The target was a small hydrophilic bacterial protein, or possibly one domain of it. Its binding site lay on helices whose surface was mostly charged or polar, with a few aliphatic side chains in between.

The target sequence was: MSGYSKEKADKLIAQHEANAAKIQQEADDLNTSGGTHPGKNAEVAELERDAQRARDKAAAVKELKKHHGD

The starting binder, a nanobody of 126 residues, was: QVQLVESGGGLVQAGGSLRLSCAVSGRMFSRLSLGWFRQAPGKEREFVAGINRARDTTYVADSAKGRFTISRDNAKNSVYLQMDSLKPEDTALYYCAADRYVFLDLDQFRSNFNYWGQGTQVTVSS

A model of the two together, with the target as the first chain:
Amino acid sequence: MSGYSKEKADKLIAQHEANAAKIQQEADDLNTSGGTHPGKNAEVAELERDAQRARDKAAAVKELKKHHGD
Amino acid sequence: QVQLVESGGGLVQAGGSLRLSCAVSGRMFSRLSLGWFRQAPGKEREFVAGINRARDTTYVADSAKGRFTISRDNAKNSVYLQMDSLKPEDTALYYCAADRYVFLDLDQFRSNFNYWGQGTQVTVSS
Repeated sequence: MSGYSKEKADKLIAQHEANAAKIQQEADDLNTSGGTHPGKNAEVAELERDAQRARDKAAAVKELKKHHGD
Repeated sequence: QVQLVESGGGLVQAGGSLRLSCAVSGRMFSRLSLGWFRQAPGKEREFVAGINRARDTTYVADSAKGRFTISRDNAKNSVYLQMDSLKPEDTALYYCAADRYVFLDLDQFRSNFNYWGQGTQVTVSS
């Protein structure tokens, strides 16, 4: 019990999803910015990976909620 | 690519001070959360201090409170660790870390950094 609560899990999910959206927006903004410069595609790819990592963290907490019956 | 290079380590007498610097590459430095960690021989790496990208909130580990201060300079793409009142127990390899995450609390700072430097050695003699 000491590590899990539904309220804590819900807060974590919301926080991970907010981070994913923020980082995804940064990737989208860079991808649609004017010009083509060396490394732009690599920078966008790095942002996309970080956004996906945040989405994966949200999914992991959602699985924890299911495990606890919530 | 986010890349980090630490500098400023060295040998210092107990009670002395040292300032570590970390240069961070990439065009989005101001949108990074930053941290300092350390690892002494035979021990696990531990959190020392961090600064959240949102509102620049800072966190300092209990072992360093009152002695170490983290700060950042966006114009120089750099993060600093000012270390005062150094003790032999502070001897370690100090790492700079970064992530694009806005962290909720200290527990997230301890375990959620994705980008790391190679470290700079701090040795405190008694």

Residues were numbered sequentially along each chain, not by an antibody scheme. All structures and effects on binding described here were computed, and none was measured.

The starting nanobody met the target mainly through CDR3. Binder Arg100 formed salt bridges with target Glu46 and Asp50, binder Tyr101 hydrogen-bonded to target His16, and the backbone of binder Val102 bonded to target Gln15 and Asn19. Each mutant was made from the incumbent, the best binder so far, and compared with it.

In the presence of the CDR3 edit aspartate 99 to tryptophan, predicted binding appeared greatly diminished. Asp99 had only grazed target Arg53, yet the mutant could not be placed reliably on the target. The indole may have been too bulky, or the acid may have mattered beyond its direct contact.

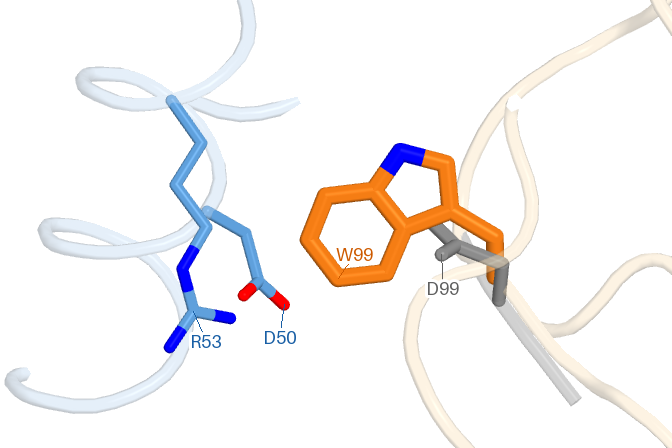
Aspartate 99 to tryptophan, with the old side chain in gray, the new one in orange, and target Asp50 and Arg53 in blue. Dashes in these pictures mark polar contacts in a single prediction; the text follows the consensus of the predictions, so the two can differ.

Of the incumbent and the aspartate 99 to tyrosine mutant, the better predicted binder was the incumbent, by far. Again no dependable binding mode emerged, suggesting that a smaller ring with a hydroxyl was no substitute for the carboxylate near target Arg53.

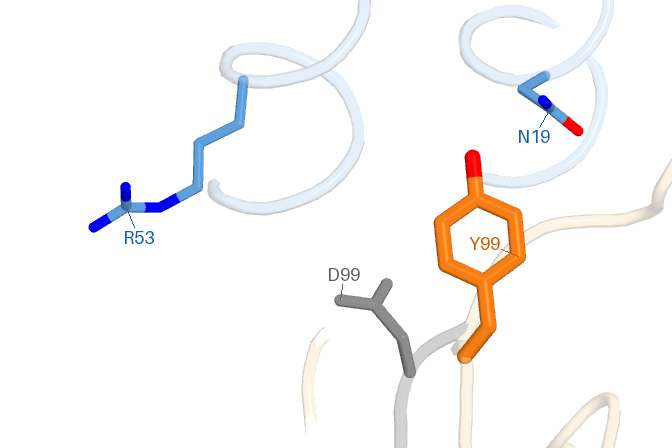
Aspartate 99 to tyrosine, with target Asn19 and Arg53.

Against the incumbent, the CDR3 mutant glutamine 108 to tyrosine lost on predicted affinity. Gln108 had hydrogen-bonded to target Gln15, whereas the tyrosine lay against target Leu12, Gln15 and His16 and bonded to His16. Binder Asp105 gained a salt bridge to target Lys11, but binder Val102 lost its backbone bond to Gln15. The added contacts apparently did not repay the lost bonds.

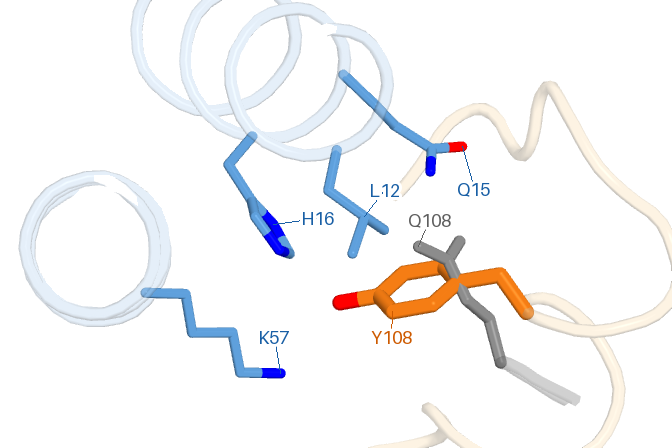
Glutamine 108 to tyrosine, with target Leu12, Gln15, His16 and Lys57.

The verdict on phenylalanine 103 to tryptophan, in CDR3, was sharply reduced predicted binding. Phe103 had merely brushed target Gln15, so its contacts did not explain why the mutant lacked a credible placement. The larger ring may have disturbed the shape of the loop.

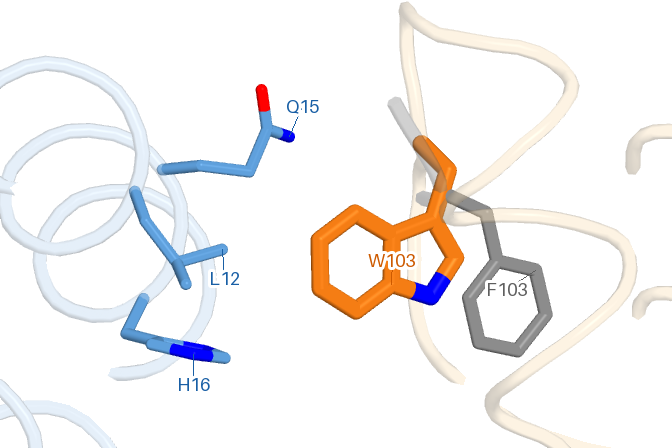
Phenylalanine 103 to tryptophan, with target Leu12, Gln15 and His16.

For arginine 100 to asparagine, the direction of predicted binding was steeply downward. Arg100 had rested against target Ile23 and Leu47 while pairing with Glu46 and Asp50. A short, neutral amide could presumably do neither job, and the modelled complex became uncertain.

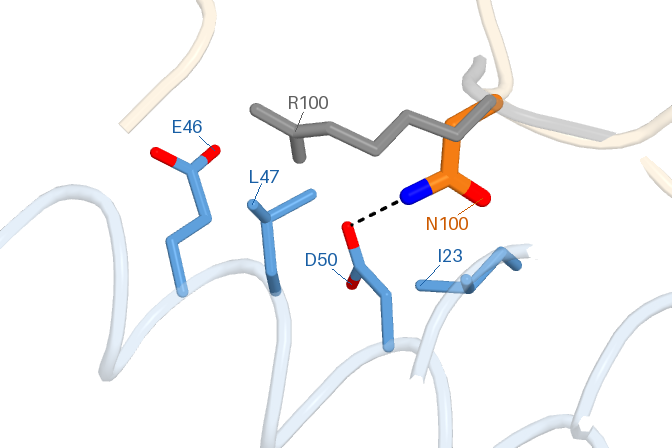
Arginine 100 to asparagine, with target Ile23, Glu46, Leu47 and Asp50.

With the edit glutamine 108 to aspartate, predicted binding appeared enhanced, and this mutant replaced the starting design as the incumbent. Asp108 gave up the hydrogen bond to target Gln15 and leaned on target Leu12. Binder Tyr101 left target His16, settled against target Arg53 and bonded to the backbone of target Asp50 and Ala54, while binder Arg100 lost its packing against Asp50. Since tyrosine at 108 had also reached Leu12, the shift in Tyr101 was the likelier source of the gain.

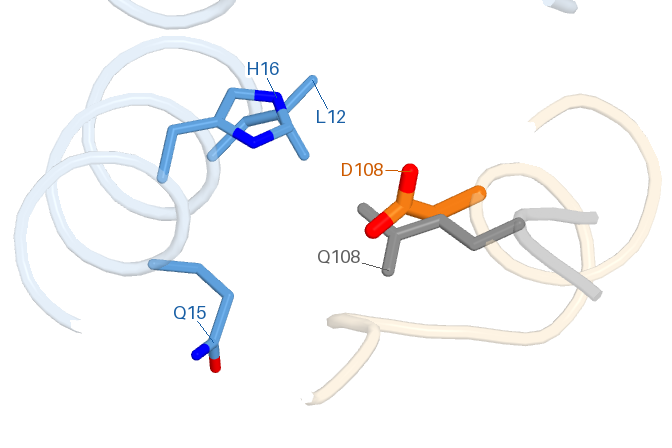
Glutamine 108 to aspartate, with target Leu12, Gln15 and His16.

Between the new incumbent and its arginine 100 to glutamine mutant, the incumbent was much the better predicted binder. No convincing complex was found. Although longer than asparagine, glutamine still offered no charge to target Glu46 and Asp50, a plausible cause of both losses.

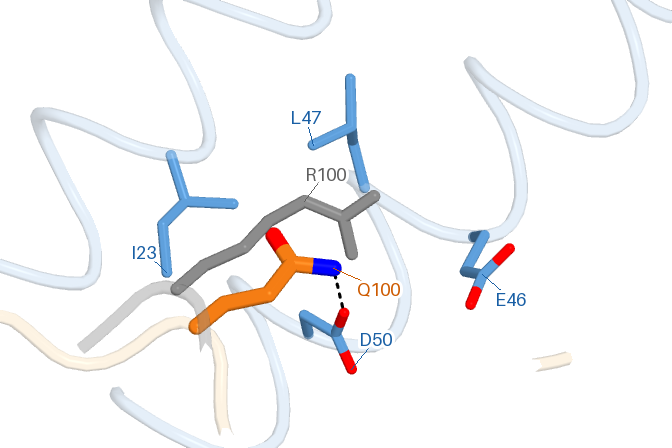
Arginine 100 to glutamine, with target Ile23, Glu46, Leu47 and Asp50.

Against the incumbent, the CDR3 mutant asparagine 112 to aspartate won on predicted affinity, and the edit was carried forward with Asp108. A hydrogen bond to target Lys57 gave way to one from the backbone of Asp112 to target Arg53. Target Asp50 also regained the packing of binder Arg100 and acquired a hydrogen bond from binder Asn114. An acid probably suited this basic stretch of helix, although it formed no salt bridge itself.

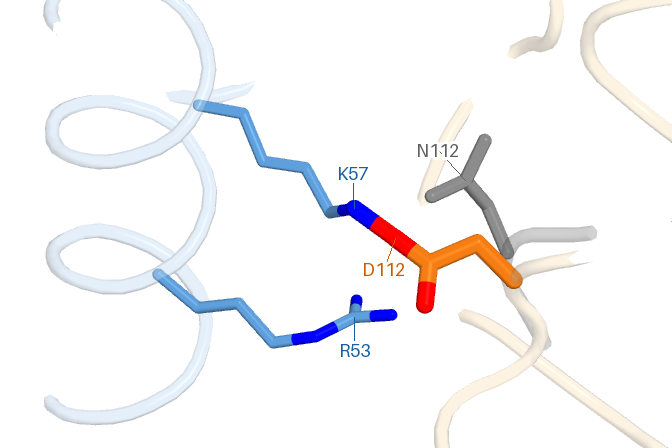
Asparagine 112 to aspartate, with target Arg53 and Lys57.

The verdict on aspartate 107 to leucine, in CDR3, was much weaker predicted binding. Asp107 had formed a salt bridge with target Lys8, and the mutant had no well-defined position on the target. A hydrocarbon side chain could not pair with the lysine, which may have loosened this end of the interface.

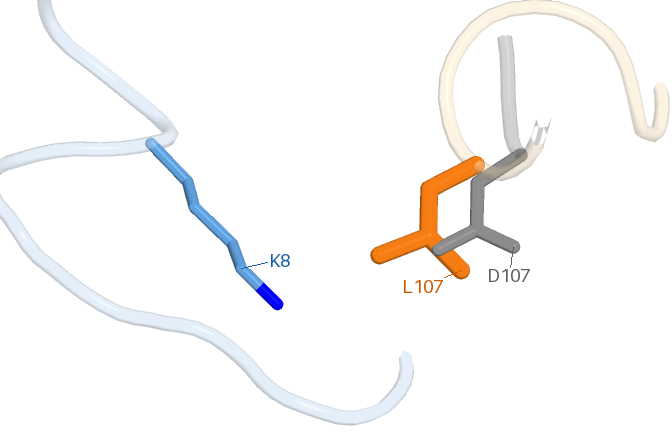
Aspartate 107 to leucine, with target Lys8.

For aspartate 99 to leucine, computed binding moved sharply downward. In this incumbent Asp99 made a salt bridge with target Arg53, whereas the mutant yielded no trustworthy complex. Leucine had now fared like both aromatics, pointing to the missing carboxylate as a common cause, though all three were also larger than aspartate.

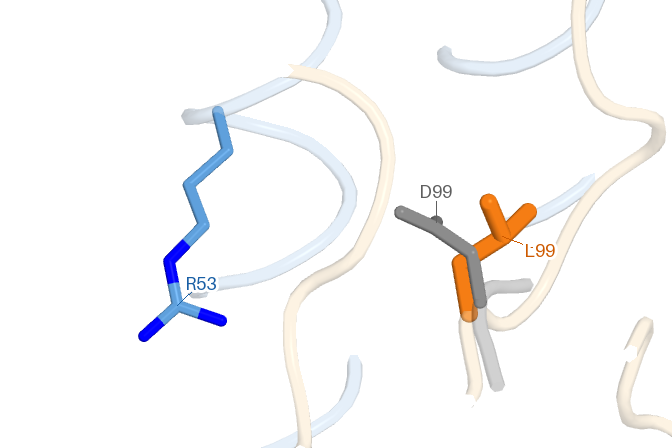
Aspartate 99 to leucine, with target Arg53.

In the presence of arginine 53 to lysine, in the binder's CDR2, predicted binding appeared essentially unaffected, and the incumbent was kept. The arginine had paired with target Glu26 while sitting near the like charge of target Lys22. The lysine made no persistent contact, and binder Arg100 lost its packing against target Asp50. Removing an attraction and a repulsion together may have left little net change.

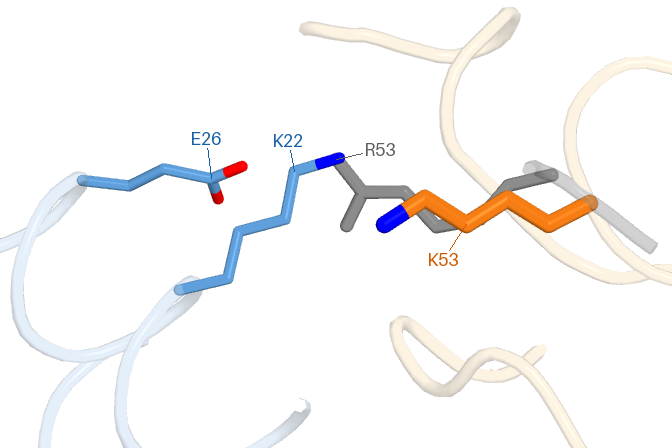
Binder arginine 53 to lysine, with target Lys22 and Glu26.

Of the incumbent and the CDR3 mutant aspartate 105 to glutamate, the incumbent was predicted to bind far better. The longer acid paired with target Lys11 instead of Lys8. Binder Val102 gained contact with target Lys22, while binder Tyr101 lost target Arg53 and its bond to the Ala54 backbone and returned to His16. One extra methylene seemed enough to reposition the loop, even with the charge conserved.

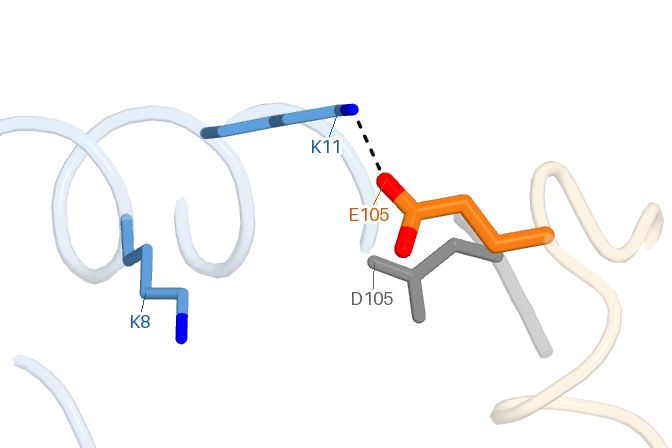
Aspartate 105 to glutamate, with target Lys8 and Lys11.

Against the incumbent, the CDR3 mutant leucine 104 to alanine lost heavily on predicted affinity. Leu104 had nestled against target Lys8, Lys11 and Leu12, whereas alanine only skimmed Gln15. Binder Tyr101 again traded its bonds to target Arg53 and Ala54 for one to His16. New contacts from binder Val102 to target Lys22 and from binder Asp108 to target Gln15 apparently could not replace the leucine's nonpolar packing.

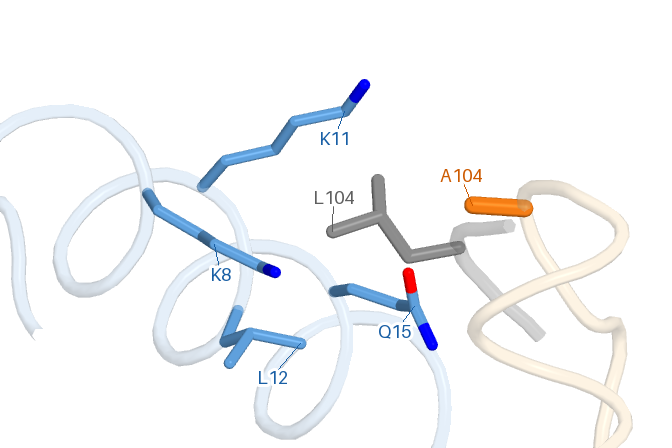
Leucine 104 to alanine, with target Lys8, Lys11, Leu12 and Gln15.

The verdict on asparagine 114 to leucine, in CDR3, was greatly reduced predicted binding. Leucine still lay against target Arg53 but could not keep the hydrogen bond to target Asp50. Among other changes, binder Val2 lost its backbone bond to target Glu46, and binder Tyr101 lost target Ile23 and regained His16. The amide had probably helped align the binder with the acidic patch.

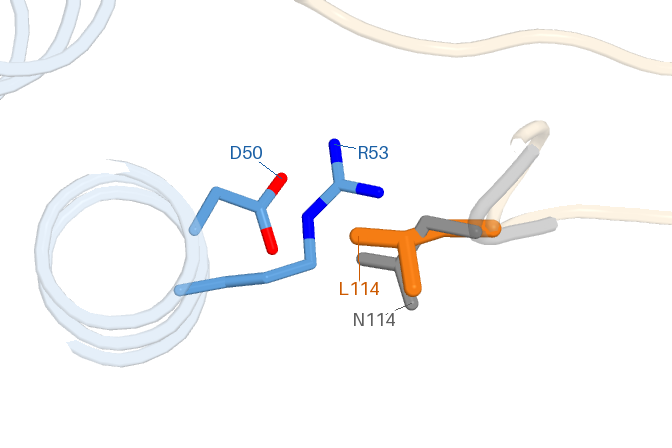
Asparagine 114 to leucine, with target Asp50 and Arg53.

For phenylalanine 113 to glycine, also in CDR3, the predicted direction of binding was strongly downward. Phe113 had made only glancing contact with target Arg53, too little to explain the mutant's uncertain placement. Replacing a large ring with flexible glycine may have removed internal support for the loop.

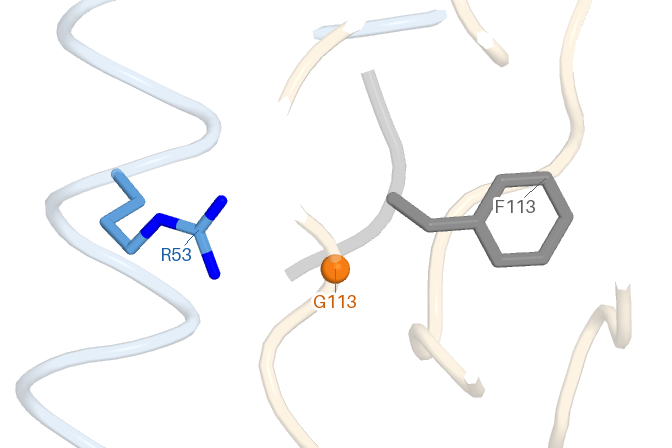
Phenylalanine 113 to glycine, with target Arg53.

When arginine 100 to asparagine was repeated, now alongside Asp108 and Asp112, predicted binding again appeared greatly diminished. The nanobody could not be positioned with confidence, suggesting that it still depended on the arginine's salt bridges and packing.

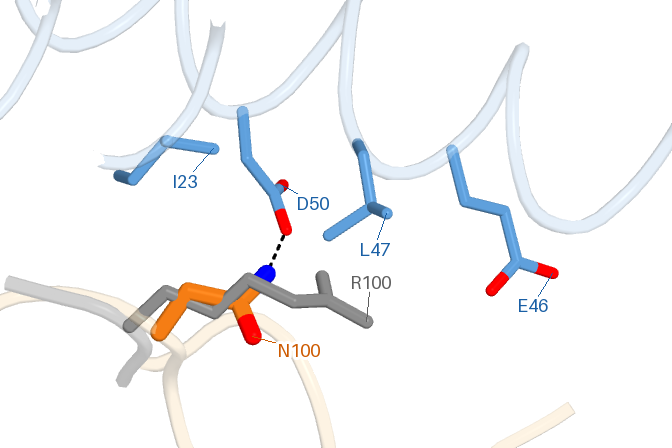
Arginine 100 to asparagine, shown with target Ile23, Glu46, Leu47 and Asp50.

Of the incumbent and the CDR2 mutant arginine 53 to tyrosine, neither was clearly the better predicted binder, so the incumbent stayed. Tyrosine gave up the salt bridge to target Glu26 but lay against target Lys22 without repelling it. Binder Arg100 gained a backbone bond to that lysine and lost its packing against target Asp50. As with lysine here, gains and losses seemed to cancel.

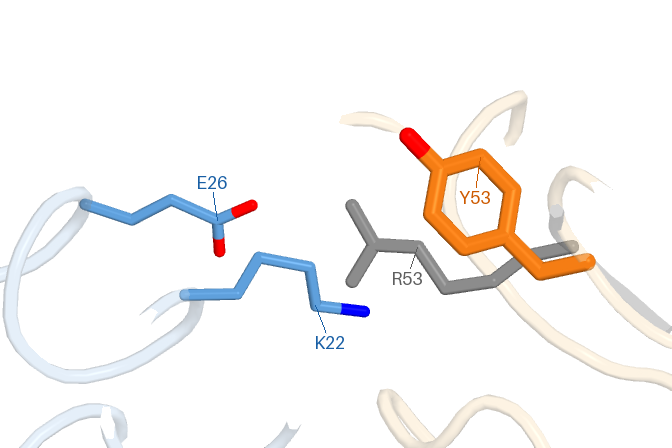
Binder arginine 53 to tyrosine, with target Lys22 and Glu26.

Against the incumbent, the leucine 104 to glutamine mutant lost on predicted affinity by a wide margin. Glutamine rested on target Gln15 instead of Lys8, Lys11 and Leu12. Target Arg53 lost both its salt bridge with binder Asp99 and its contacts with binder Tyr101, which returned to target His16. Together with the alanine result, this suggested that position 104 needed both bulk and hydrophobicity.

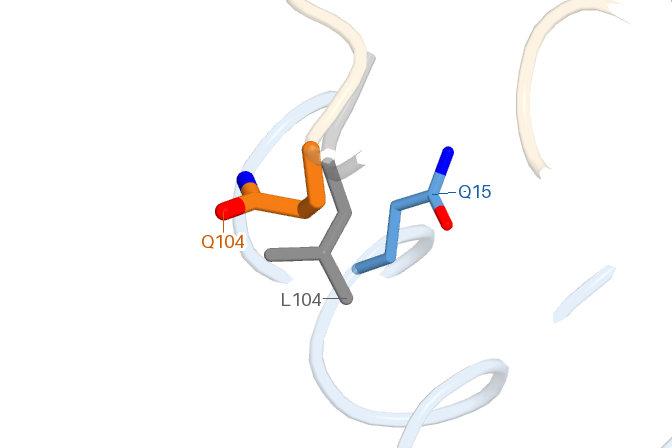
Leucine 104 to glutamine, with target Gln15 and the old binder superimposed on the new pose.

The best design overall carried two edits, glutamine 108 to aspartate and asparagine 112 to aspartate. It was predicted to bind far better than the starting nanobody, although confidence in its modelled interface was only moderate.

Its sequence was: QVQLVESGGGLVQAGGSLRLSCAVSGRMFSRLSLGWFRQAPGKEREFVAGINRARDTTYVADSAKGRFTISRDNAKNSVYLQMDSLKPEDTALYYCAADRYVFLDLDDFRSDFNYWGQGTQVTVSS

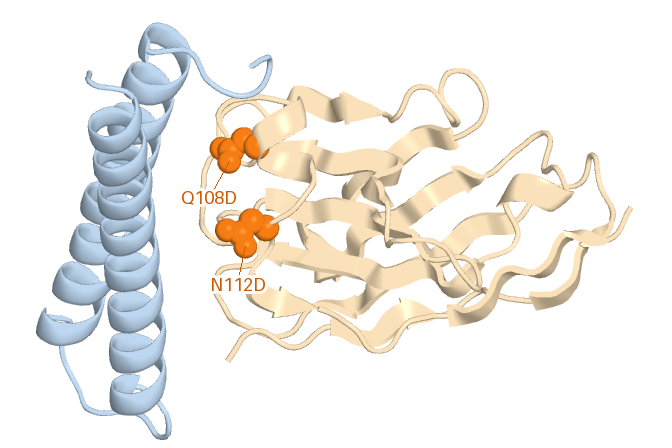
The whole final complex, with the target in pale blue, the binder in pale orange, and binder Asp108 and Asp112 as orange spheres.

Overall, the predictions favored an interface carried by CDR3 and matched to the target's charges. On the binder, this meant Arg100 facing target Glu46 and Asp50, supported by hydrogen bonds from Asn114 and Tyr115. It also meant aspartates at 99 and 112 near target Arg53, at 105 and 107 facing target Lys8, and at 108 beside target Leu12. Binder Leu104 supplied nonpolar packing against that leucine and the neighboring lysines, while binder Val102 contributed backbone bonds. The better designs held binder Tyr101 against target Arg53, and its return to target His16 accompanied several large losses, though Tyr101 itself was never edited.

Binder position 53 tolerated both lysine and tyrosine. The predictions disfavored removing the charge at binder positions 99, 100 or 107, lengthening the acid at 105, making 104 small or polar, and placing tyrosine at 108 or leucine at 114. They also favored keeping binder Phe103 and Phe113, despite how little either touched the target.